The surface that this binder covers on arsenate reductase from Bdellovibrionales combines several strands, their neighbouring loops and an acidic stretch of helix. The binder is a helical miniprotein of 75 residues.

Target sequence: MWTIYHNPKCSKSREALALLQSHSSDVHVIEYLKDAPTVDELKDLIRHLQGPASALVRTKEDLYQELQFDLGSEEQIVTNLSQYPQLLERPIVIKSEVSPQHIARIAVVARPVELILPLLQSESSSST

Starting binder sequence: NRREKRRARRYMERELRRRFGERDFDALMRLADRLIANNDQFSGTERSREIFFREVAMYYGRQQGRREEYRRILQ

The predicted pose of the binder on its target:
């Protein structure tokens, strides 16, 4: 199962969604600008993220350049991203791997979109 | 923690009855209970509980060869 933090107005976000849908099936779409992630949801996302929590922040956004909160502080990241969801980098892709005893979740900021491809390789063995 | 696990279980029970009725309820609840017991990945939000619900349901539907049926129910 897949989850994507999606912005329909972003070309890379649309490209990532199309890539997931061409391989799977089960893509749960979160339009984070309409339904902002909470602090707790962002903490959970960071727990599964491949890479630093700072990768979640759009540092080129004018609002970030104004606020300049500490990218080394997870607390400041989750607080500001929950309050200003436009600062959330996109797309974010989450793969859920379920077994009878365990759920593993792996999250990536799909910039470039090709970062999704290694996660799809484990799905390709089940599609045939 | 135990409170978040109880909330996840309660959400699961409610949504399974609402979306699937009594069909597959016992099998899905047994799977959910096992996963809740063995995992600490509950953020305490309704969205987190919905994601867990969908993970359980789609896994079970796939294992039963009924993936497309389950996908339609969850839409």
């Amino acid at each position: 199962m897949w989850t994507i933090y999606h912005n329909p107005k972003c070309s890379k976000s649309r490209e990532a969604l199309a890539l997931l849908q061409s391989h799977s099936s089960d893509v749960h779409v979160i339009e984070y600008l309409k339904d902002a992630p909470t602090v707790d949801e962002l903490k959970d996302l960071i727990r599964h993220l491949q890479g630093p929590a700072s990768a979640l922040v759009r540092t080129k956004e004018d609002l970030y350049q104004e606020l300049q909160f500490d990218l080394g502080s997870e607390e400041q990241i989750v607080t500001n991203l929950s309050q200003y969801p436009q600062l959330l980098e996109r797309p974010i892709v989450i793969k859920s791997e379920v077994s009878p005893q365990h759920i593993a979740r792996i999250a990536v900021v799909a910039r470039p979109v090709e970062l999704i491809l290694p996660l799809l390789q484990s799905e390709s063995s089940s599609s045939t | 923690n135990r409170r978040e696990k109880r909330r996840a279980r309660r959400y699961m029970e409610r949504e399974l009855r609402r979306r699937f009725g009594e069909r597959d309820f016992d099998a899905l609840m047994r799977l959910a209970d096992r996963l809740i017991a063995n995992n600490d990945q509950f953020s305490g939000t309704e969205r987190s509980r919905e994601i867990f619900f969908r993970e359980v349901a789609m896994y079970y539907g796939r294992q039963q060869g009924r993936r497309e049926e389950y996908r339609r129910i969850l839409q």

At the outset, the binder's second helix lies against target residues P100 to I103, and the following loop passes the target's acidic D40, E41 and D44. The third helix spans the strands around target M1, H28 and S96, while the fourth reaches target S25.

All structures and binding effects described here are computed, and none is measured. Each step modifies the reference, the best design so far, and is compared with it.

## Step 1: N39E

N39E is predicted to stabilize the complex. Binder N39, in the loop, hydrogen-bonds to target H102 and the backbone of I103, whereas glutamate only grazes target R105. Binder R34 and E55 also lose packing against target Q101 and V98, respectively. Attraction to the positive R105 may compensate, although the contacts alone do not explain the gain. N39E is carried forward.

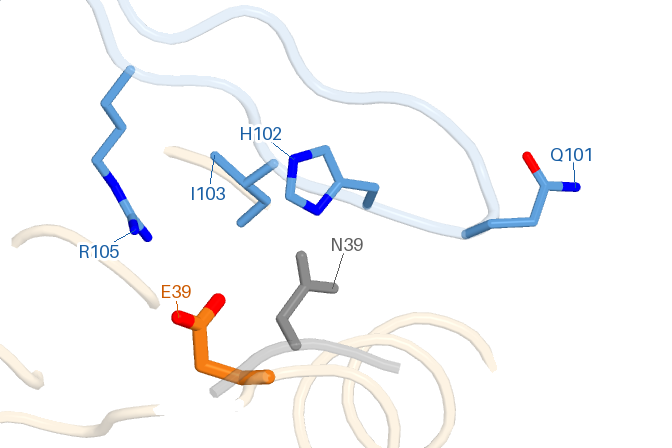
N39E beside target Q101, H102, I103 and R105, with the old side chain gray, the new one orange and target residues blue. These views use one predicted model apiece and draw its polar contacts as dashes; the discussion ignores those that don't recur across predictions.

## Step 2: Q41Y+S43V+R54L

Q41Y+S43V+R54L makes for a far worse predicted binder. In the reference, binder Q41 hydrogen-bonds to target R47, S43 brushes the acidic helix, and R54 rests on target M1 and H28. The variant cannot be placed reliably on the target, so its contacts are unknown and no single substitution can be blamed.

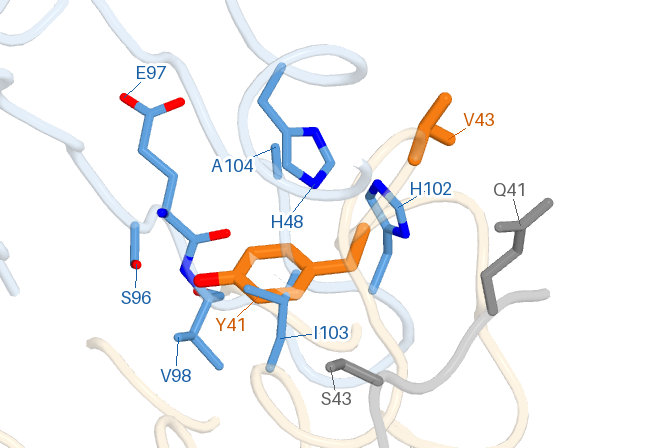
Q41Y+S43V overlaid on the reference pose, near target H48, S96, H102 and I103.

## Step 3: T45K+M58Y

As a result of T45K+M58Y, much predicted affinity is lost. Binder T45 sits against target T38 and hydrogen-bonds to E41, while binder M58 meets target D26. No dependable arrangement emerges for the variant. Lysine might seem suited to acidic surroundings, but its long side chain may be unable to reproduce threonine's close fit; the bulkier tyrosine could equally be responsible.

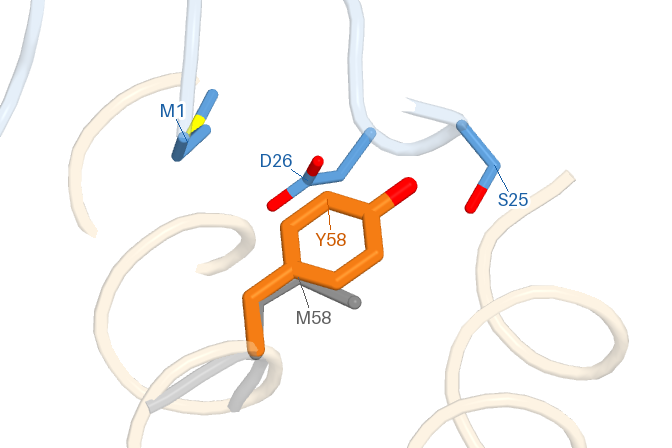
M58Y overlaid on the reference pose, near target M1, S25 and D26.

## Step 4: S43V+A57V

Following S43V+A57V, the target is expected to be bound better than by the reference. Binder S43 scarcely reaches target D40, E41 and D44, but valine packs against all three, a reminder that acidic side chains also offer carbon surfaces. Binder position 57 has no persistent target contact before or after. The added loop packing is a plausible cause, though it is not isolated. Both substitutions are kept.

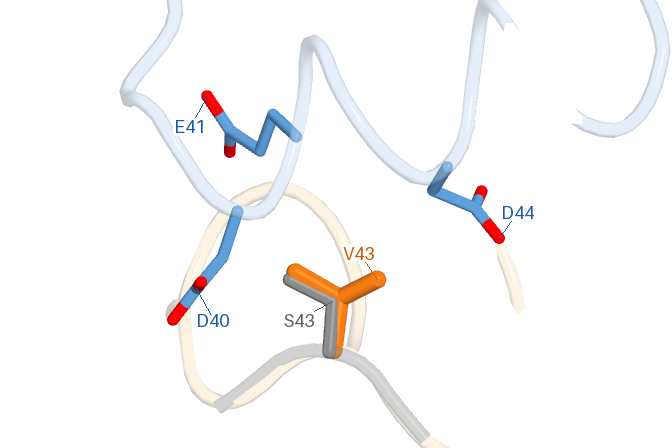
S43V beside target D40, E41 and D44.

## Step 5: R47K+I51K+R67Y

With R47K+I51K+R67Y introduced, computed affinity falls sharply. Binder R47 forms salt bridges with target D35 and E41 and hydrogen-bonds to the backbone of D35 and A36. Binder I51 lies on target H28, and R67 skims target S25 and D26. The variant's placement is uncertain. Lysine keeps arginine's charge without its broad array of hydrogen-bond donors, which may contribute to the loss.

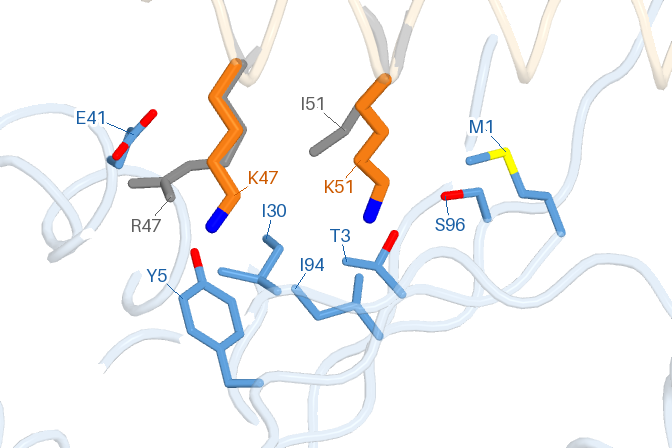
R47K+I51K overlaid on the reference pose, near target M1, T3, I30 and E41.

## Step 6: R54L

R54L is predicted to destabilize the complex greatly. Binder R54, in the third helix, rests against target M1 and H28, and the leucine variant finds no reliable binding position. Leucine could in principle offer similar packing, so the contacts leave this result unexplained.

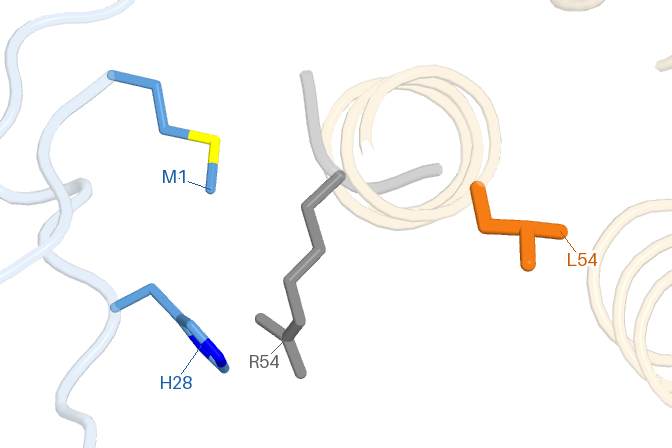
R54L overlaid on the reference pose, near target M1 and H28.

## Step 7: R23I+R30E+R54L

R23I+R30E+R54L makes for a better predicted binder. Leucine takes over arginine's packing against target M1 and H28, while binder positions 23 and 30 make no lasting target contact in either form. In the binder loop, F42 gains packing on target D40, E41 and D44, V43 releases the first two, and E39 loses a salt bridge to target R105.

Since R54L alone fares badly on the same reference, one or both of its companions make the difference, perhaps by altering the fold or charge balance of this arginine-rich binder. All three substitutions enter the reference.

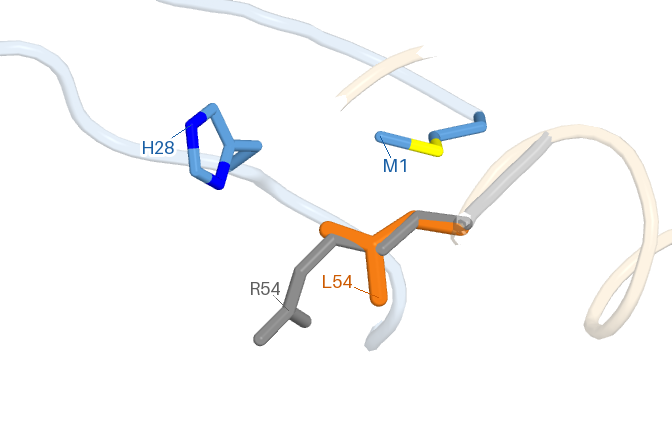
R54L beside target M1 and H28.

## Step 8: L54Y+E55D+Y59F

L54Y+E55D+Y59F costs a great deal of predicted affinity. Tyrosine keeps target H28 but loses M1. Aspartate preserves binder E55's hydrogen bond to target S96 and salt bridge to R105, yet trades packing on M1, S96 and I103 for V98. Phenylalanine adds target M1 and P100 to its contacts with V98 and S99.

Elsewhere, binder F42 leaves target D40 and E41, and binder R47 loses its bond to target A36. Preserving the local polar links apparently does not preserve the wider fit.

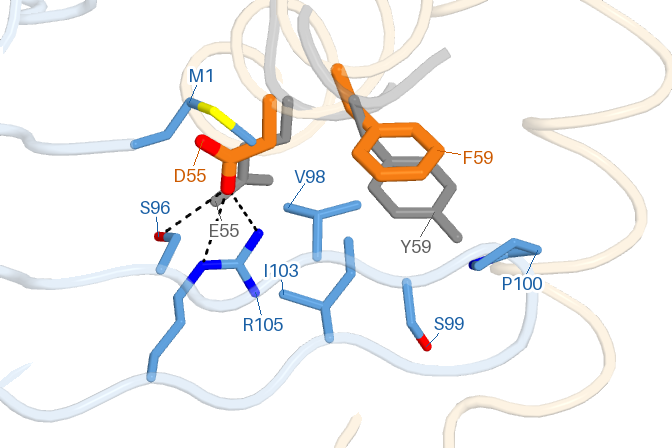
E55D+Y59F beside target M1, S96, V98, P100 and R105.

## Step 9: L35N

Following L35N, the target is expected to be bound far less well. Binder L35, in the second helix, nestles against target Q101, H102 and I103; with asparagine, no trustworthy complex is obtained. A smaller, polar amide is costly to remove from water and probably cannot replace this hydrophobic packing.

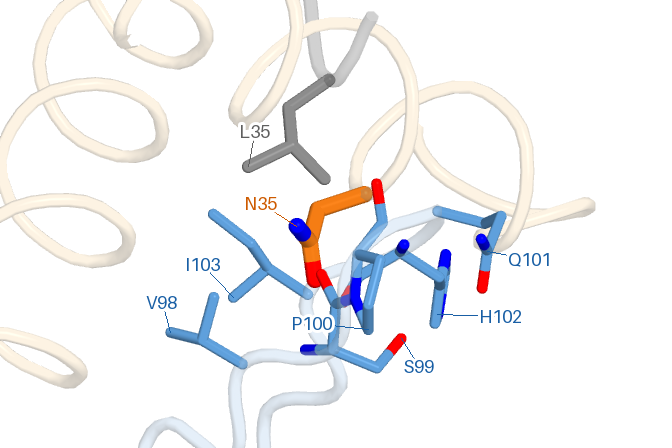
L35N overlaid on the reference pose, near target V98 to I103.

## Step 10: R47A

With R47A in the binder, modelled affinity drops steeply. Alanine still touches target E41 and makes a backbone hydrogen bond to it. Gone are both salt bridges, the packing on target I30 and the bonds to the backbone of D35 and A36. Contacts also shift elsewhere, with binder Q41 gaining target H102 and binder F42 losing target D40 and E41. Removal of the arginine's polar network is the likely cause.

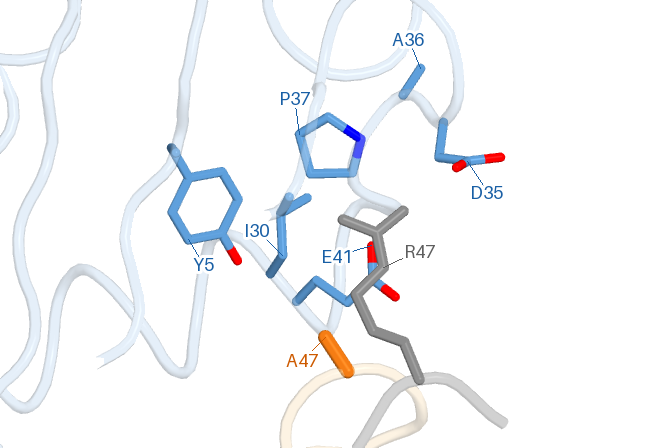
R47A beside target I30, D35, A36 and E41.

## Step 11: S48N+E55F

The predicted outcome of S48N+E55F is a much less stable complex. Binder S48 only brushes target E41, whereas E55 bonds to target S96 and R105. The variant's contacts cannot be assigned. Phenylalanine can supply neither polar link, making it the likelier culprit, though the two substitutions are not tested separately.

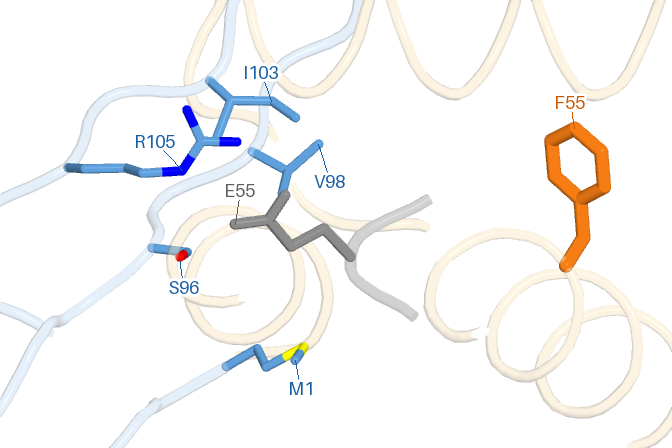
E55F overlaid on the reference pose, near target M1, S96, I103 and R105.

## Step 12: F42L+Q63E

F42L+Q63E yields a far poorer binder in the prediction. Binder F42 covers target D40, E41 and D44, while Q63 has no regular partner on the target. The variant lacks a well-defined binding position. Leucine may be a poor replacement for the broad aromatic face, but an indirect effect of the new charge remains possible.

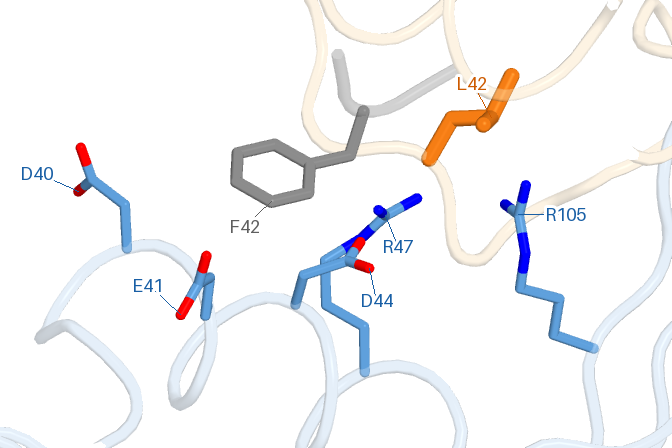
F42L overlaid on the reference pose, near target D40, E41 and D44.

## Step 13: R47G

As a result of R47G in the binder, predicted affinity suffers a large loss. Glycine has no side chain to bridge target D35 and E41, and no convincing complex emerges. It may also loosen the third helix, but the poor result with helix-friendly alanine points to the missing arginine as the shared problem.

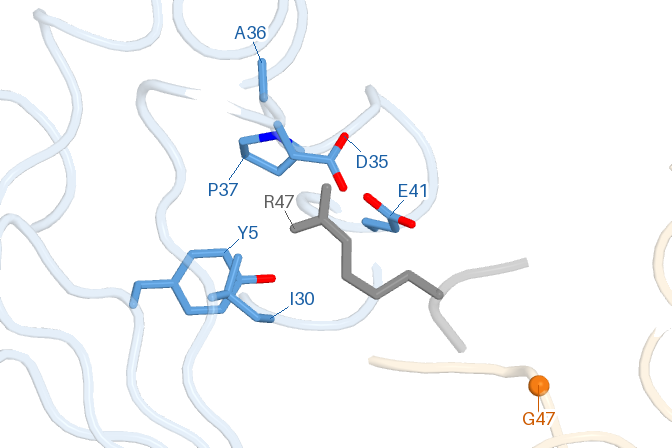
R47G overlaid on the reference pose, near target I30, D35, A36 and E41.

## Step 14: T45I+Y59V

After T45I+Y59V, the target is expected to be held much more weakly. Binder T45 hydrogen-bonds to target E41, and Y59 lies against target V98 and S99. The variant's geometry is unresolved. Isoleucine removes the bonding hydroxyl and valine has much less reach than tyrosine, so either could matter.

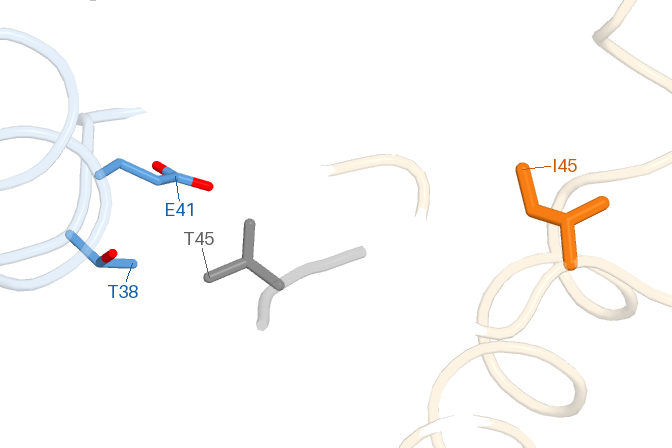
T45I overlaid on the reference pose, near target T38 and E41.

## Step 15: E55P

With E55P introduced, computed affinity falls far below that of the reference. Proline removes the carboxylate that links target S96 and R105, and the binder can no longer be positioned with confidence. Lacking a backbone amide hydrogen, proline probably also distorts the third helix.

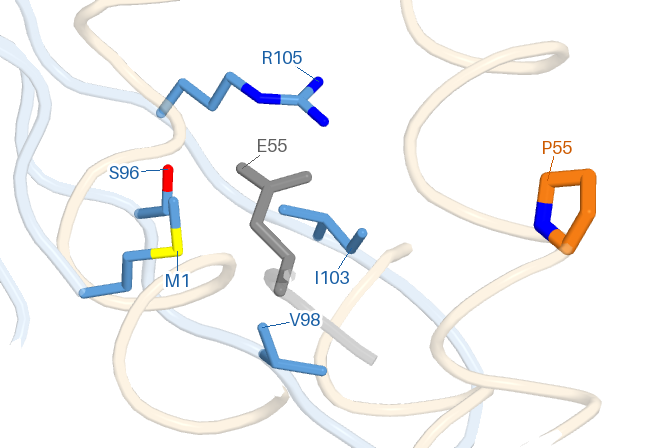
E55P overlaid on the reference pose, near target M1, S96, I103 and R105.

## Step 16: L35M+R71E

L35M+R71E strongly destabilizes the modelled complex. Methionine retains leucine's contact with target I103 but exchanges Q101 and H102 for V98 and P100. Binder R71 hardly meets target S25 and D26; glutamate hydrogen-bonds to S25 but brings a negative charge close to D26. Binder N38 and M58 gain contacts, while F42 loses target D40 and E41. Charge repulsion, altered packing or both may explain the result.

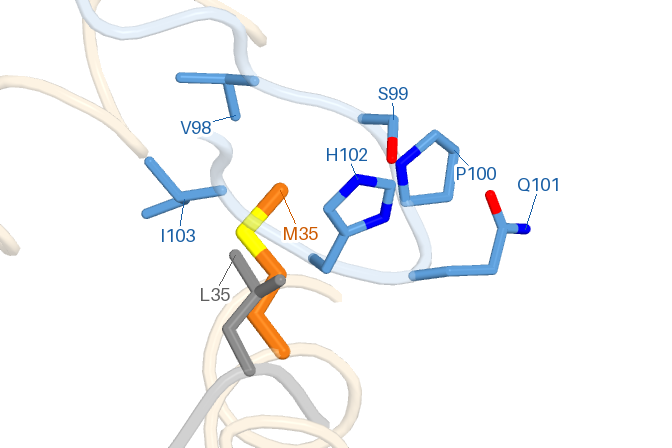
L35M beside target V98 to I103.

## Step 17: Q41N+I51W

Q41N+I51W makes for a much worse predicted binder. Binder Q41 lightly touches target I103 and R105, and I51 packs against target H28. No reliable placement is found for the variant. Tryptophan may be too large for the space over the strands, although the shortened loop side chain could contribute.

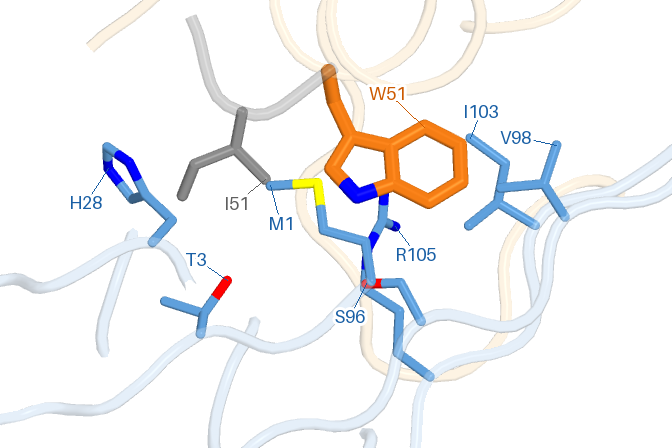
I51W overlaid on the reference pose, near target M1, T3, H28 and S96.

## Step 18: L54I+E55D

Through L54I+E55D, predicted affinity is greatly reduced. Isoleucine keeps target M1 but loses H28. Aspartate retains target M1 and the salt bridge to R105, but gives up S96 and I103. The binder shifts, and its F42 loses its packing on the acidic helix. As in step 8, shortening the acid accompanies a change at binder position 54, so their effects cannot be separated.

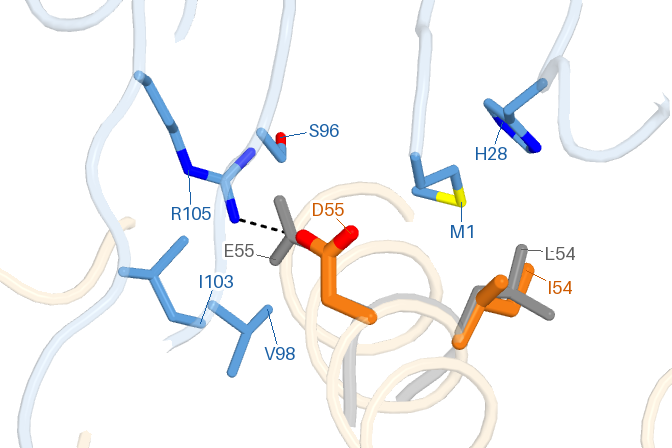
L54I+E55D beside target M1, H28, S96, I103 and R105.

## The final design

The best design is the reference from step 7, carrying R23I+R30E+N39E+S43V+R54L+A57V. It is predicted to bind far better than the starting design, and its interface is modelled with confidence.

Final binder sequence: NRREKRRARRYMERELRRRFGEIDFDALMELADRLIANEDQFVGTERSREIFFLEVVMYYGRQQGRREEYRRILQ

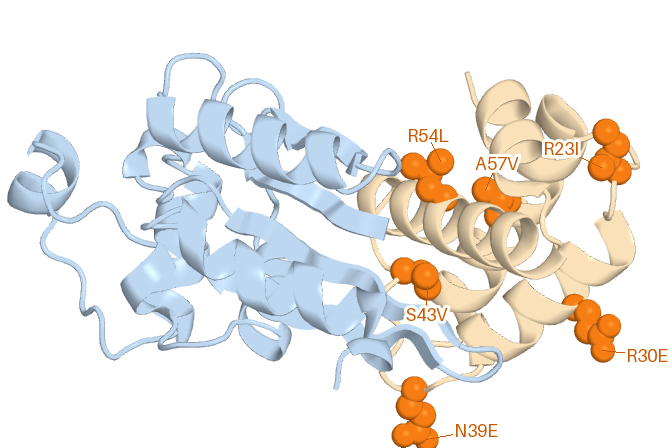
The final complex, with the target pale blue, the binder pale orange and side chains that differ from the start as orange spheres.

The predictions favor two charged anchors on the binder: arginine at 47, joining target D35, E41 and the nearby backbone, and glutamate at 55, joining target S96 and R105. They also favor hydrophobic leucine at 35 against target Q101 to I103.

Evidence from combined substitutions is less direct. It supports an aromatic ring at binder position 42 over the acidic helix, a small hydroxyl-bearing residue at 45, isoleucine at 51 and tyrosine at 59. Leucine at 54 covers target M1 and H28, but is favored only in company with R23I+R30E.

The changes to avoid, by these predictions, are removing either anchor, making binder position 35 polar and putting proline in the third helix. Extra bulk over the strands and negative charge beside target D26 also warrant caution.